# Editing a minibinder against a phage tail assembly protein

How does a small helical protein grip a surface that is oily in the middle and polar around the edges? The site on this phage tail assembly protein from Rhodospirillales offered methionines and phenylalanines, bordered by charged side chains and a loop with exposed backbone. Burying the oily part called for close packing, while any polar group pulled out of water needed a new partner.

Target sequence: MDQTVRLRQAVQAHGKEIETLVLREPTGEDITVCGYPMKFGDGEAQPEAKAISKYIARLADVPPSTVKQLSTADYNECLMVIMGFFMPPESLQQNQTMGSA

Starting binder: SKERALRQAENLIAYLKKLAKKAPEKFKEKIRKLISKIEKLVEVLRKSDSDELDDEMFARLIKIMGSMFLLLRDIEEDEEAQNN

Folding the sequences together gives this model.
Amino acid sequence: MDQTVRLRQAVQAHGKEIETLVLREPTGEDITVCGYPMKFGDGEAQPEAKAISKYIARLADVPPSTVKQLSTADYNECLMVIMGFFMPPESLQQNQTMGSA
Amino acid sequence: SKERALRQAENLIAYLKKLAKKAPEKFKEKIRKLISKIEKLVEVLRKSDSDELDDEMFARLIKIMGSMFLLLRDIEEDEEAQNN
């Protein structure tokens, strides 16, 4: 359930250097605080960066200043994790997520 | 990372194949087209020499996920219209 992101560049959180982020699954409270991670335009849906940054901070329990330190590659990895939480579970398929590999 | 992208893409394919079986007929062609786009992305990712996900492949995956979100929203709205 939790997703671990190994950072290419260490960042500062809570007064110490960290090399991983562990993102827990969001709850309804997280959605209420952060908003939906996608914005819908006419015929398009795109990630909402403000929401994604809030999700990183809340789900990994790090301050917003830590999120600002993430390299592009590390931020994008977190974005993929968060988007994955909002995909339908593959899913009932929980005991068979690797079956199609 | 390429590994995470592949895992997510394969999970999407599995889900969409199941959705295609039970979705209203008017959505089935859109679902099949999305599956095809994801299968093409998977093919490119598997052939890549790098373990890293470059910016172009990342953008393609994100666009696919956005299209899937839109498709699901459209299906949900259709279900609500039928219930009213």

All structures and outcomes here were computed predictions, untested by experiment.

The binder's first helix ran past the target's Glu77, Met80 and Met87 toward Glu90, while its third helix covered the patch from Met80 to Phe40. Each trial edited the binder and was compared with the working design, the best one so far.

## Trial 1: asparagine 11 to histidine, alanine 14 to serine, lysine 18 to glutamine

Given these first-helix edits, the binder was predicted to bind better. Asn11 had only rested against the target's Glu90, whereas His11 also touched Met87 and hydrogen-bonded to the backbone of Pro88 and Glu90. Ser14 gained contact with Glu90, and Gln18 bonded to the backbone of Glu90 and Leu92, where lysine had found no steady partner. Pairing with the loop's backbone plausibly helped, and all three edits entered the working design.

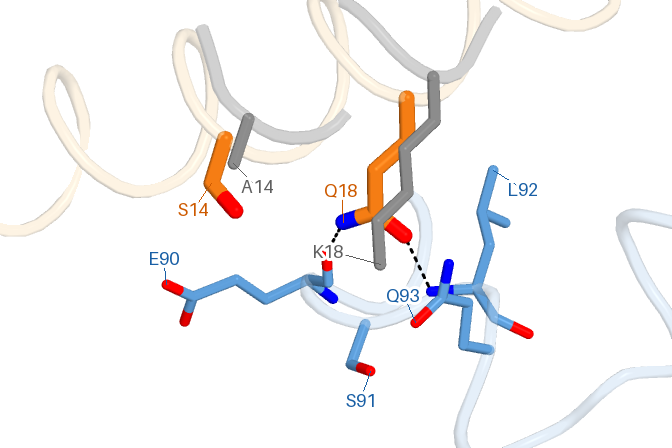
Lysine 18 to glutamine and alanine 14 to serine near the target's Glu90 and Leu92, with old side chains gray, new ones orange and target residues blue. Only one of the repeated predictions is pictured each time, with dashes for its possible hydrogen bonds; only those that persist from model to model count as bonds in the text.

## Trial 2: alanine 5 to histidine, tyrosine 15 to phenylalanine

For this pair, the predicted call was worse. Phe15 kept tyrosine's contacts with the target's Pro88 and Leu92. His5 reached the target's Glu77 and Met80, which alanine had at most grazed, but the binder's Ser1 lost a hydrogen bond to Glu77. Histidine may have displaced useful neighbors. Both edits were dropped.

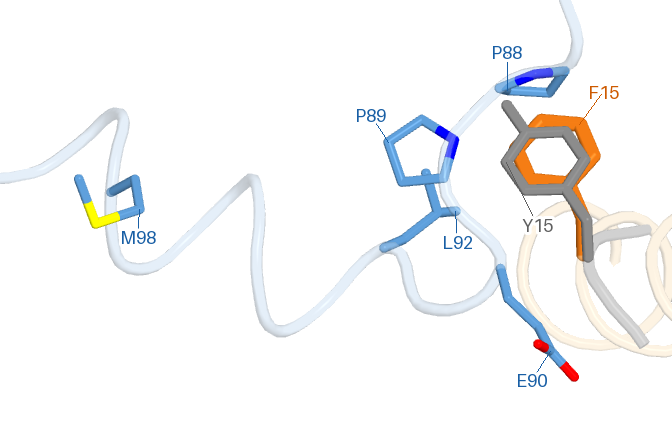
Tyrosine 15 to phenylalanine beside the target's Pro88 and Leu92.

## Trial 3: glutamine 18 to arginine, lysine 22 to histidine, phenylalanine 58 to tryptophan

The predicted effect on binding was negative. Arg18 gave up glutamine's bonds to the target's loop, and His22 found no lasting partner. On the third helix, Trp58 retained the target's Asn76 and Met80 but missed Leu79 despite its larger ring. Either loss could have mattered, and nothing was kept.

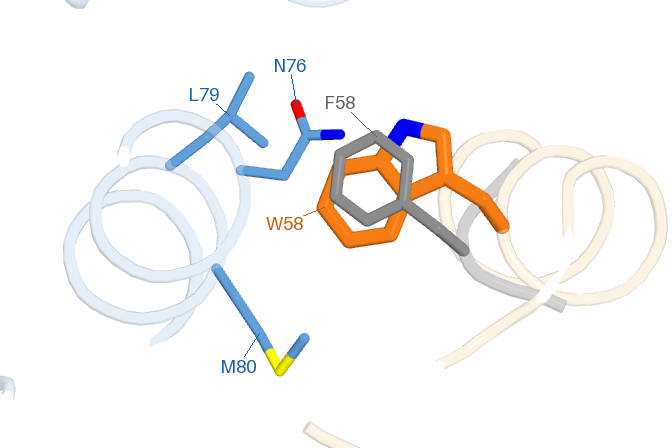
Phenylalanine 58 to tryptophan near the target's Asn76, Leu79 and Met80.

## Trial 4: histidine 11 to arginine, phenylalanine 58 to methionine, leucine 70 to methionine

With these edits, the binder was expected to bind far worse. Arg11 bonded to the backbone of the target's Gly84 instead of Pro88 and Glu90, and Met58 lost the target's Leu79. Met70, on the third helix, reached additional target residues, Glu44 and Ala45, but that apparently could not compensate. The set was discarded.

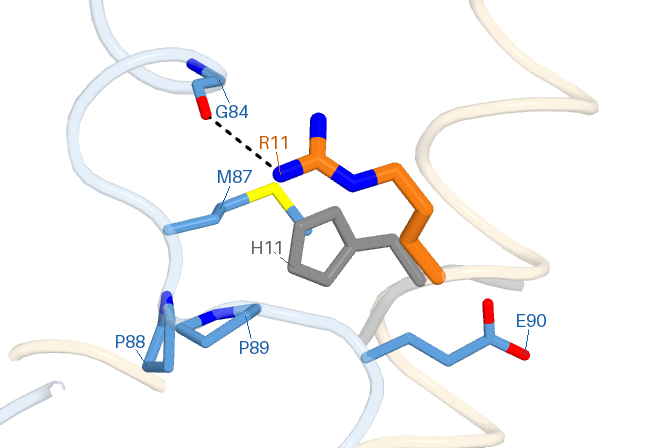
Histidine 11 to arginine beside the target's Gly84 and Met87 through Glu90.

## Trial 5: leucine 12 to lysine, glutamate 79 to aspartate

Here the computed call was worse. Lys12 still lay against the target's Met87, but the binder's Gln8 and His11 lost touch with it. Position 79 had no steady target contact either way. A charge beside that oily methionine was the likelier problem, and neither edit stayed.

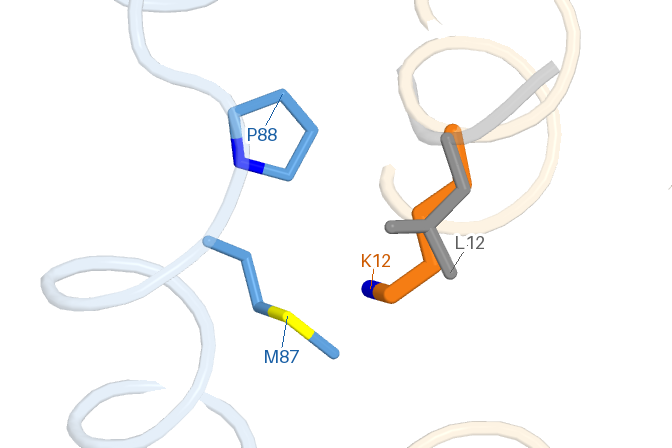
Leucine 12 to lysine near the target's Met87 and Pro88.

## Trial 6: histidine 11 to asparagine, glutamine 18 to lysine

The modelled effect of these reversions was negative. Both restored side chains only brushed the target's loop, their backbone hydrogen bonds vanished, and the binder's Ser14 slipped off Glu90. Serine alone evidently could not sustain the earlier gain, so His11 and Gln18 remained.

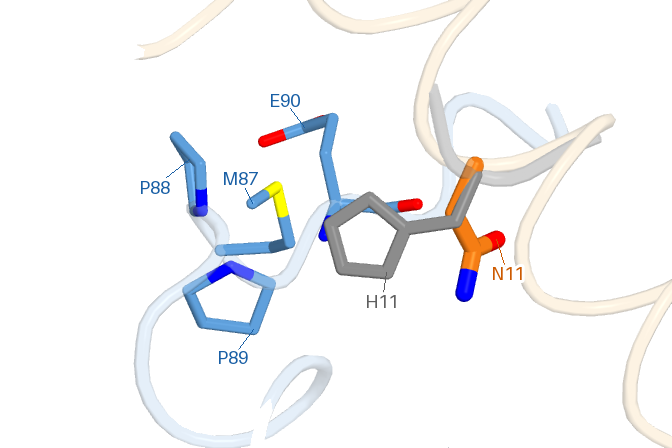
Histidine 11 to asparagine beside the target's Met87 through Glu90.

## Trial 7: phenylalanine 58 to isoleucine, leucine 72 to valine, glutamate 79 to asparagine

Given this trio, the binder was predicted to bind worse. Ile58 lost the target's Leu79, Val72 no longer reached the target's Pro88, and position 79 stayed out of contact. The smaller hydrophobic side chains probably loosened the third helix's fit. None was retained.

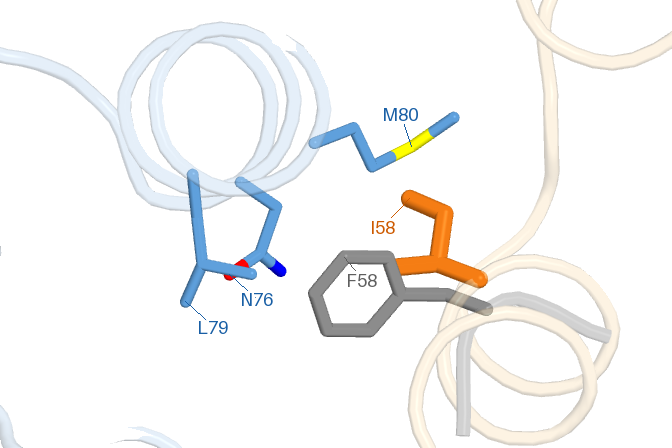
Phenylalanine 58 to isoleucine near the target's Asn76, Leu79 and Met80.

## Trial 8: glutamate 52 to tryptophan, methionine 65 to glutamate, arginine 73 to leucine

The predicted call was about the same. In the binder's loop, Trp52 replaced a salt bridge to the target's Arg8 with packing against it. On the third helix, Glu65 still touched the target's Met83, while Leu73 let go of Phe40. The salt bridge looked replaceable, though opposing effects could have canceled. The working design stood.

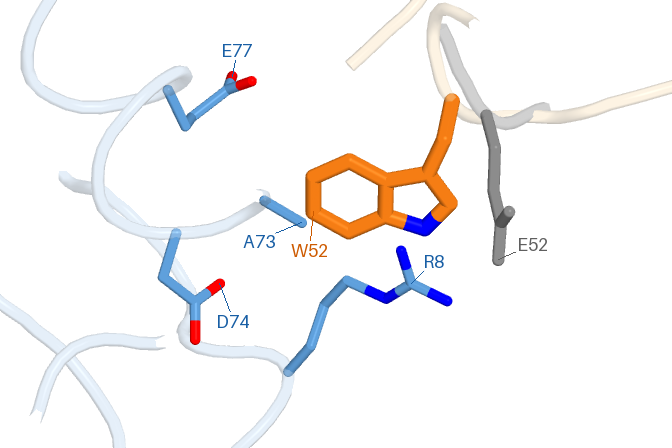
Glutamate 52 to tryptophan near the target's Arg8 and Glu77.

## Trial 9: arginine 7 to asparagine, serine 14 to phenylalanine, phenylalanine 58 to glutamine

The expected effect on binding was negative. Asn7 lost arginine's faint contact with the target's Gln3, and Phe14 met Glu90 as serine had. Gln58 bonded to the backbone of the target's Ala73 but lost Leu79, perhaps a poor exchange for an aromatic ring in oily surroundings. All three were dropped.

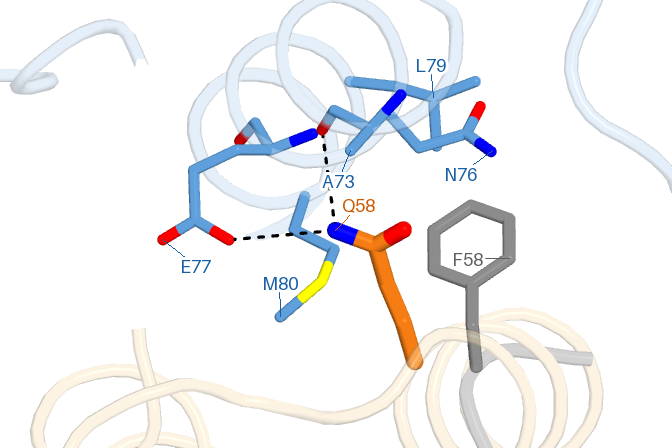
Phenylalanine 58 to glutamine near the target's Ala73, Leu79 and Met80.

## Trial 10: arginine 4 to histidine, leucine 53 to alanine, lysine 63 to leucine

So edited, the binder was predicted to bind far worse, and it could not be placed reliably on the target. Arg4 had formed a salt bridge with the target's Glu77, hydrogen-bonded to Gln3 and Thr4, and lain across Met80 and Val81. Leu53 had touched Met80, while Lys63 had no steady partner. Shorter, mostly neutral histidine was the leading suspect, though untested alone. The set was rejected.

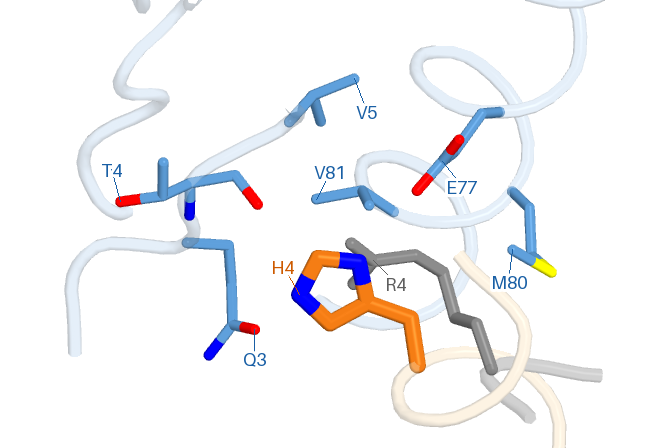
Arginine 4 to histidine near the target's Gln3, Thr4 and Glu77.

## Trial 11: serine 1 to tyrosine, glutamate 52 to aspartate, leucine 70 to tryptophan

The computed call was far worse. Tyr1 traded serine's hydrogen bonds to the target's Glu77 for packing, Asp52 preserved the salt bridge, and Trp70 added contact with the target's Glu44. Meanwhile the binder's Leu53 and Phe58 lost Met80, and its Met65 lost Met83. The bulky rings may have pried the center apart, and nothing carried forward.

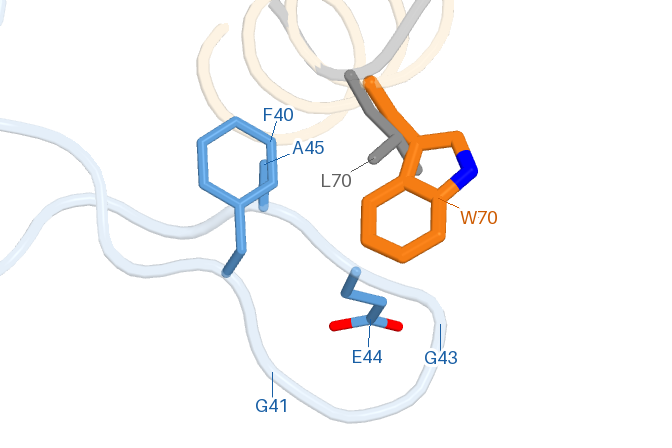
Leucine 70 to tryptophan beside the target's Phe40, Gly43 and Glu44.

## Trial 12: glutamate 52 to tyrosine, methionine 65 to tyrosine, serine 67 to lysine

The predicted effect on binding was positive. Tyr52 lay against the target's Arg8 in place of the salt bridge, and Tyr65 extended methionine's contact with Met83 to Met87. Position 67 remained out of contact. Aromatic rings suit both arginine and methionine, which may have outweighed the lost bonds from the binder's His11 and Gln18 to Glu90. All three edits joined the working design.

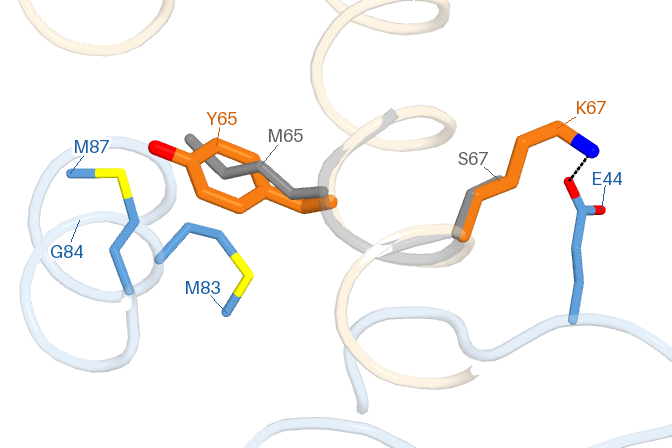
Methionine 65 to tyrosine and serine 67 to lysine, with the target's Met83 and Met87.

## Trial 13: histidine 11 to arginine, tyrosine 15 to serine, glutamine 18 to asparagine

With these edits, the binder was expected to bind about as well. Arg11 kept the target's Met87 and added Glu90, Ser15 gained a bond to Pro88's backbone, and Asn18 touched Glu90 as glutamine had. Arginine 11 therefore seemed tolerable in this setting, unlike in trial 4. The edits were not adopted.

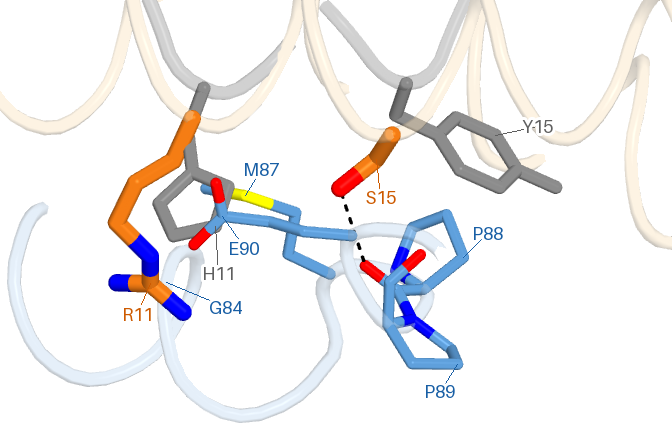
Tyrosine 15 to serine and histidine 11 to arginine beside the target's Met87 through Glu90.

## Trial 14: lysine 22 to valine, methionine 57 to glutamine

The predicted call was better. Neither original residue had held the target; Val22 now just grazed its Leu92, and Gln57 made no steady contact. Those contacts explained little, but the binder's His11 and Gln18 regained their bonds to Glu90's backbone, suggesting an indirect effect. Both edits were kept.

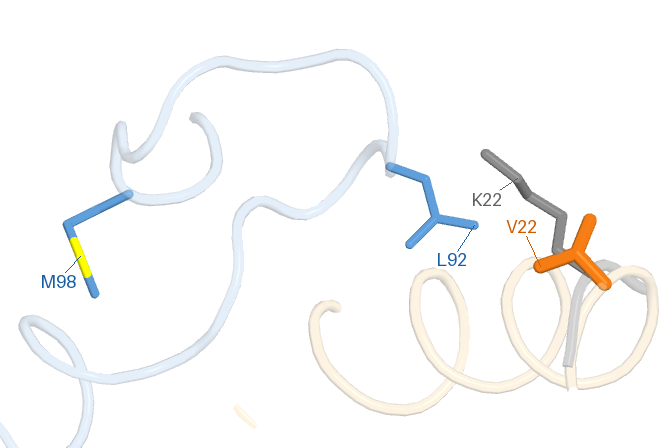
Lysine 22 to valine near the target's Leu92 and Met98.

## Trial 15: alanine 5 to glycine, tyrosine 52 to glutamate, methionine 68 to tyrosine

The modelled effect on binding was roughly neutral. Gly5 skimmed the target's Met80 as alanine had, Glu52 sat near the like-charged Glu77, and Tyr68 kept Pro88 but lost Met87. New packing by the binder's Leu53 and Tyr65 may have offset the drawbacks. The working design was unchanged.

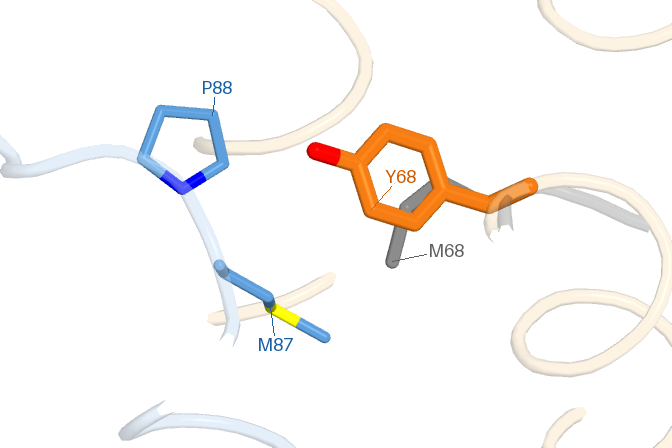
Methionine 68 to tyrosine beside the target's Met87 and Pro88.

## Trial 16: lysine 30 to arginine, arginine 73 to lysine

Given these swaps, the binder was predicted to bind much as before. Position 30, on the second helix, stayed off the interface, and Lys73 leaned on the target's Phe40 as arginine had. Either long, positive side chain apparently suited that ring. Neither edit was kept.

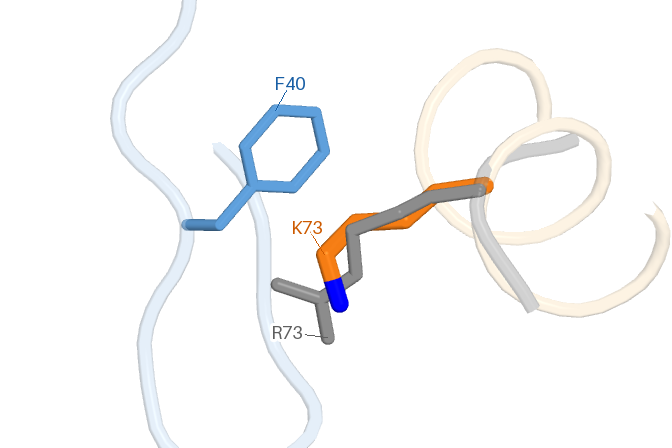
Arginine 73 to lysine beside the target's Phe40.

## Trial 17: arginine 73 to lysine, glutamate 76 to alanine

The computed call was no real difference. Lys73 again preserved contact with the target's Phe40, and the binder's position 76 had no steady partner before or after. These edits were also left out.

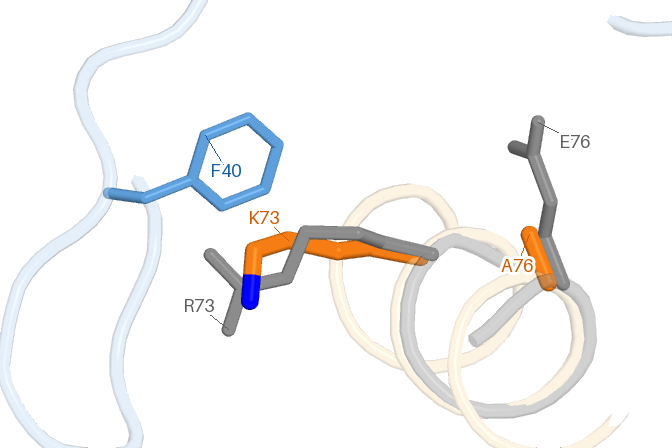
Arginine 73 to lysine and glutamate 76 to alanine, with the target's Phe40.

## What this target wants from a binder

The best design came from trial 14 and combined the edits of trials 1, 12 and 14. It was predicted to bind far better than the start, with a confidently modelled interface.

Final binder: SKERALRQAEHLISYLKQLAKVAPEKFKEKIRKLISKIEKLVEVLRKSDSDYLDDEQFARLIKIYGKMFLLLRDIEEDEEAQNN

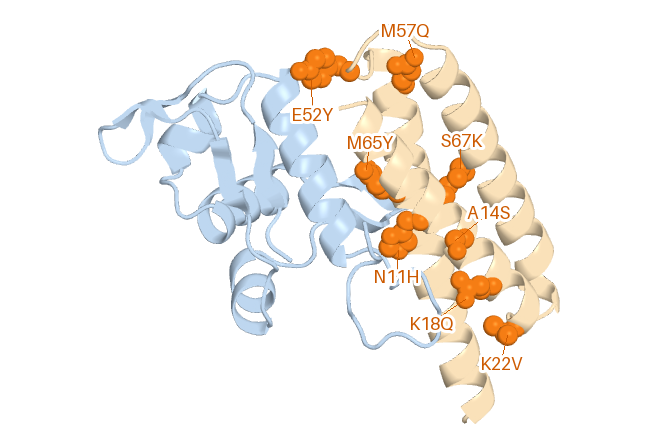
The final complex, with the target pale blue, the binder pale orange and side chains differing from the start as orange spheres.

The predictions favored polar anchors along the first helix: Ser1 and Arg4 at the target's Glu77, and side chains that could hydrogen-bond to its loop backbone, such as His11 and Gln18. For the oily center, they favored hydrophobic binder residues, with Leu12 at the target's Met87, Phe58 at Met80, Phe69 and Leu70 at Phe40, and Leu72 at Pro88. Tyrosines 52 and 65 belonged to a favorable set, although glutamate appeared at each position in neutral trials.

Since edits always came in groups, the warnings remained inferences. The predictions argued against replacing Arg4 or Phe58, putting a charge at position 12, reverting positions 11 and 18 together, and adding bulky rings at both 1 and 70.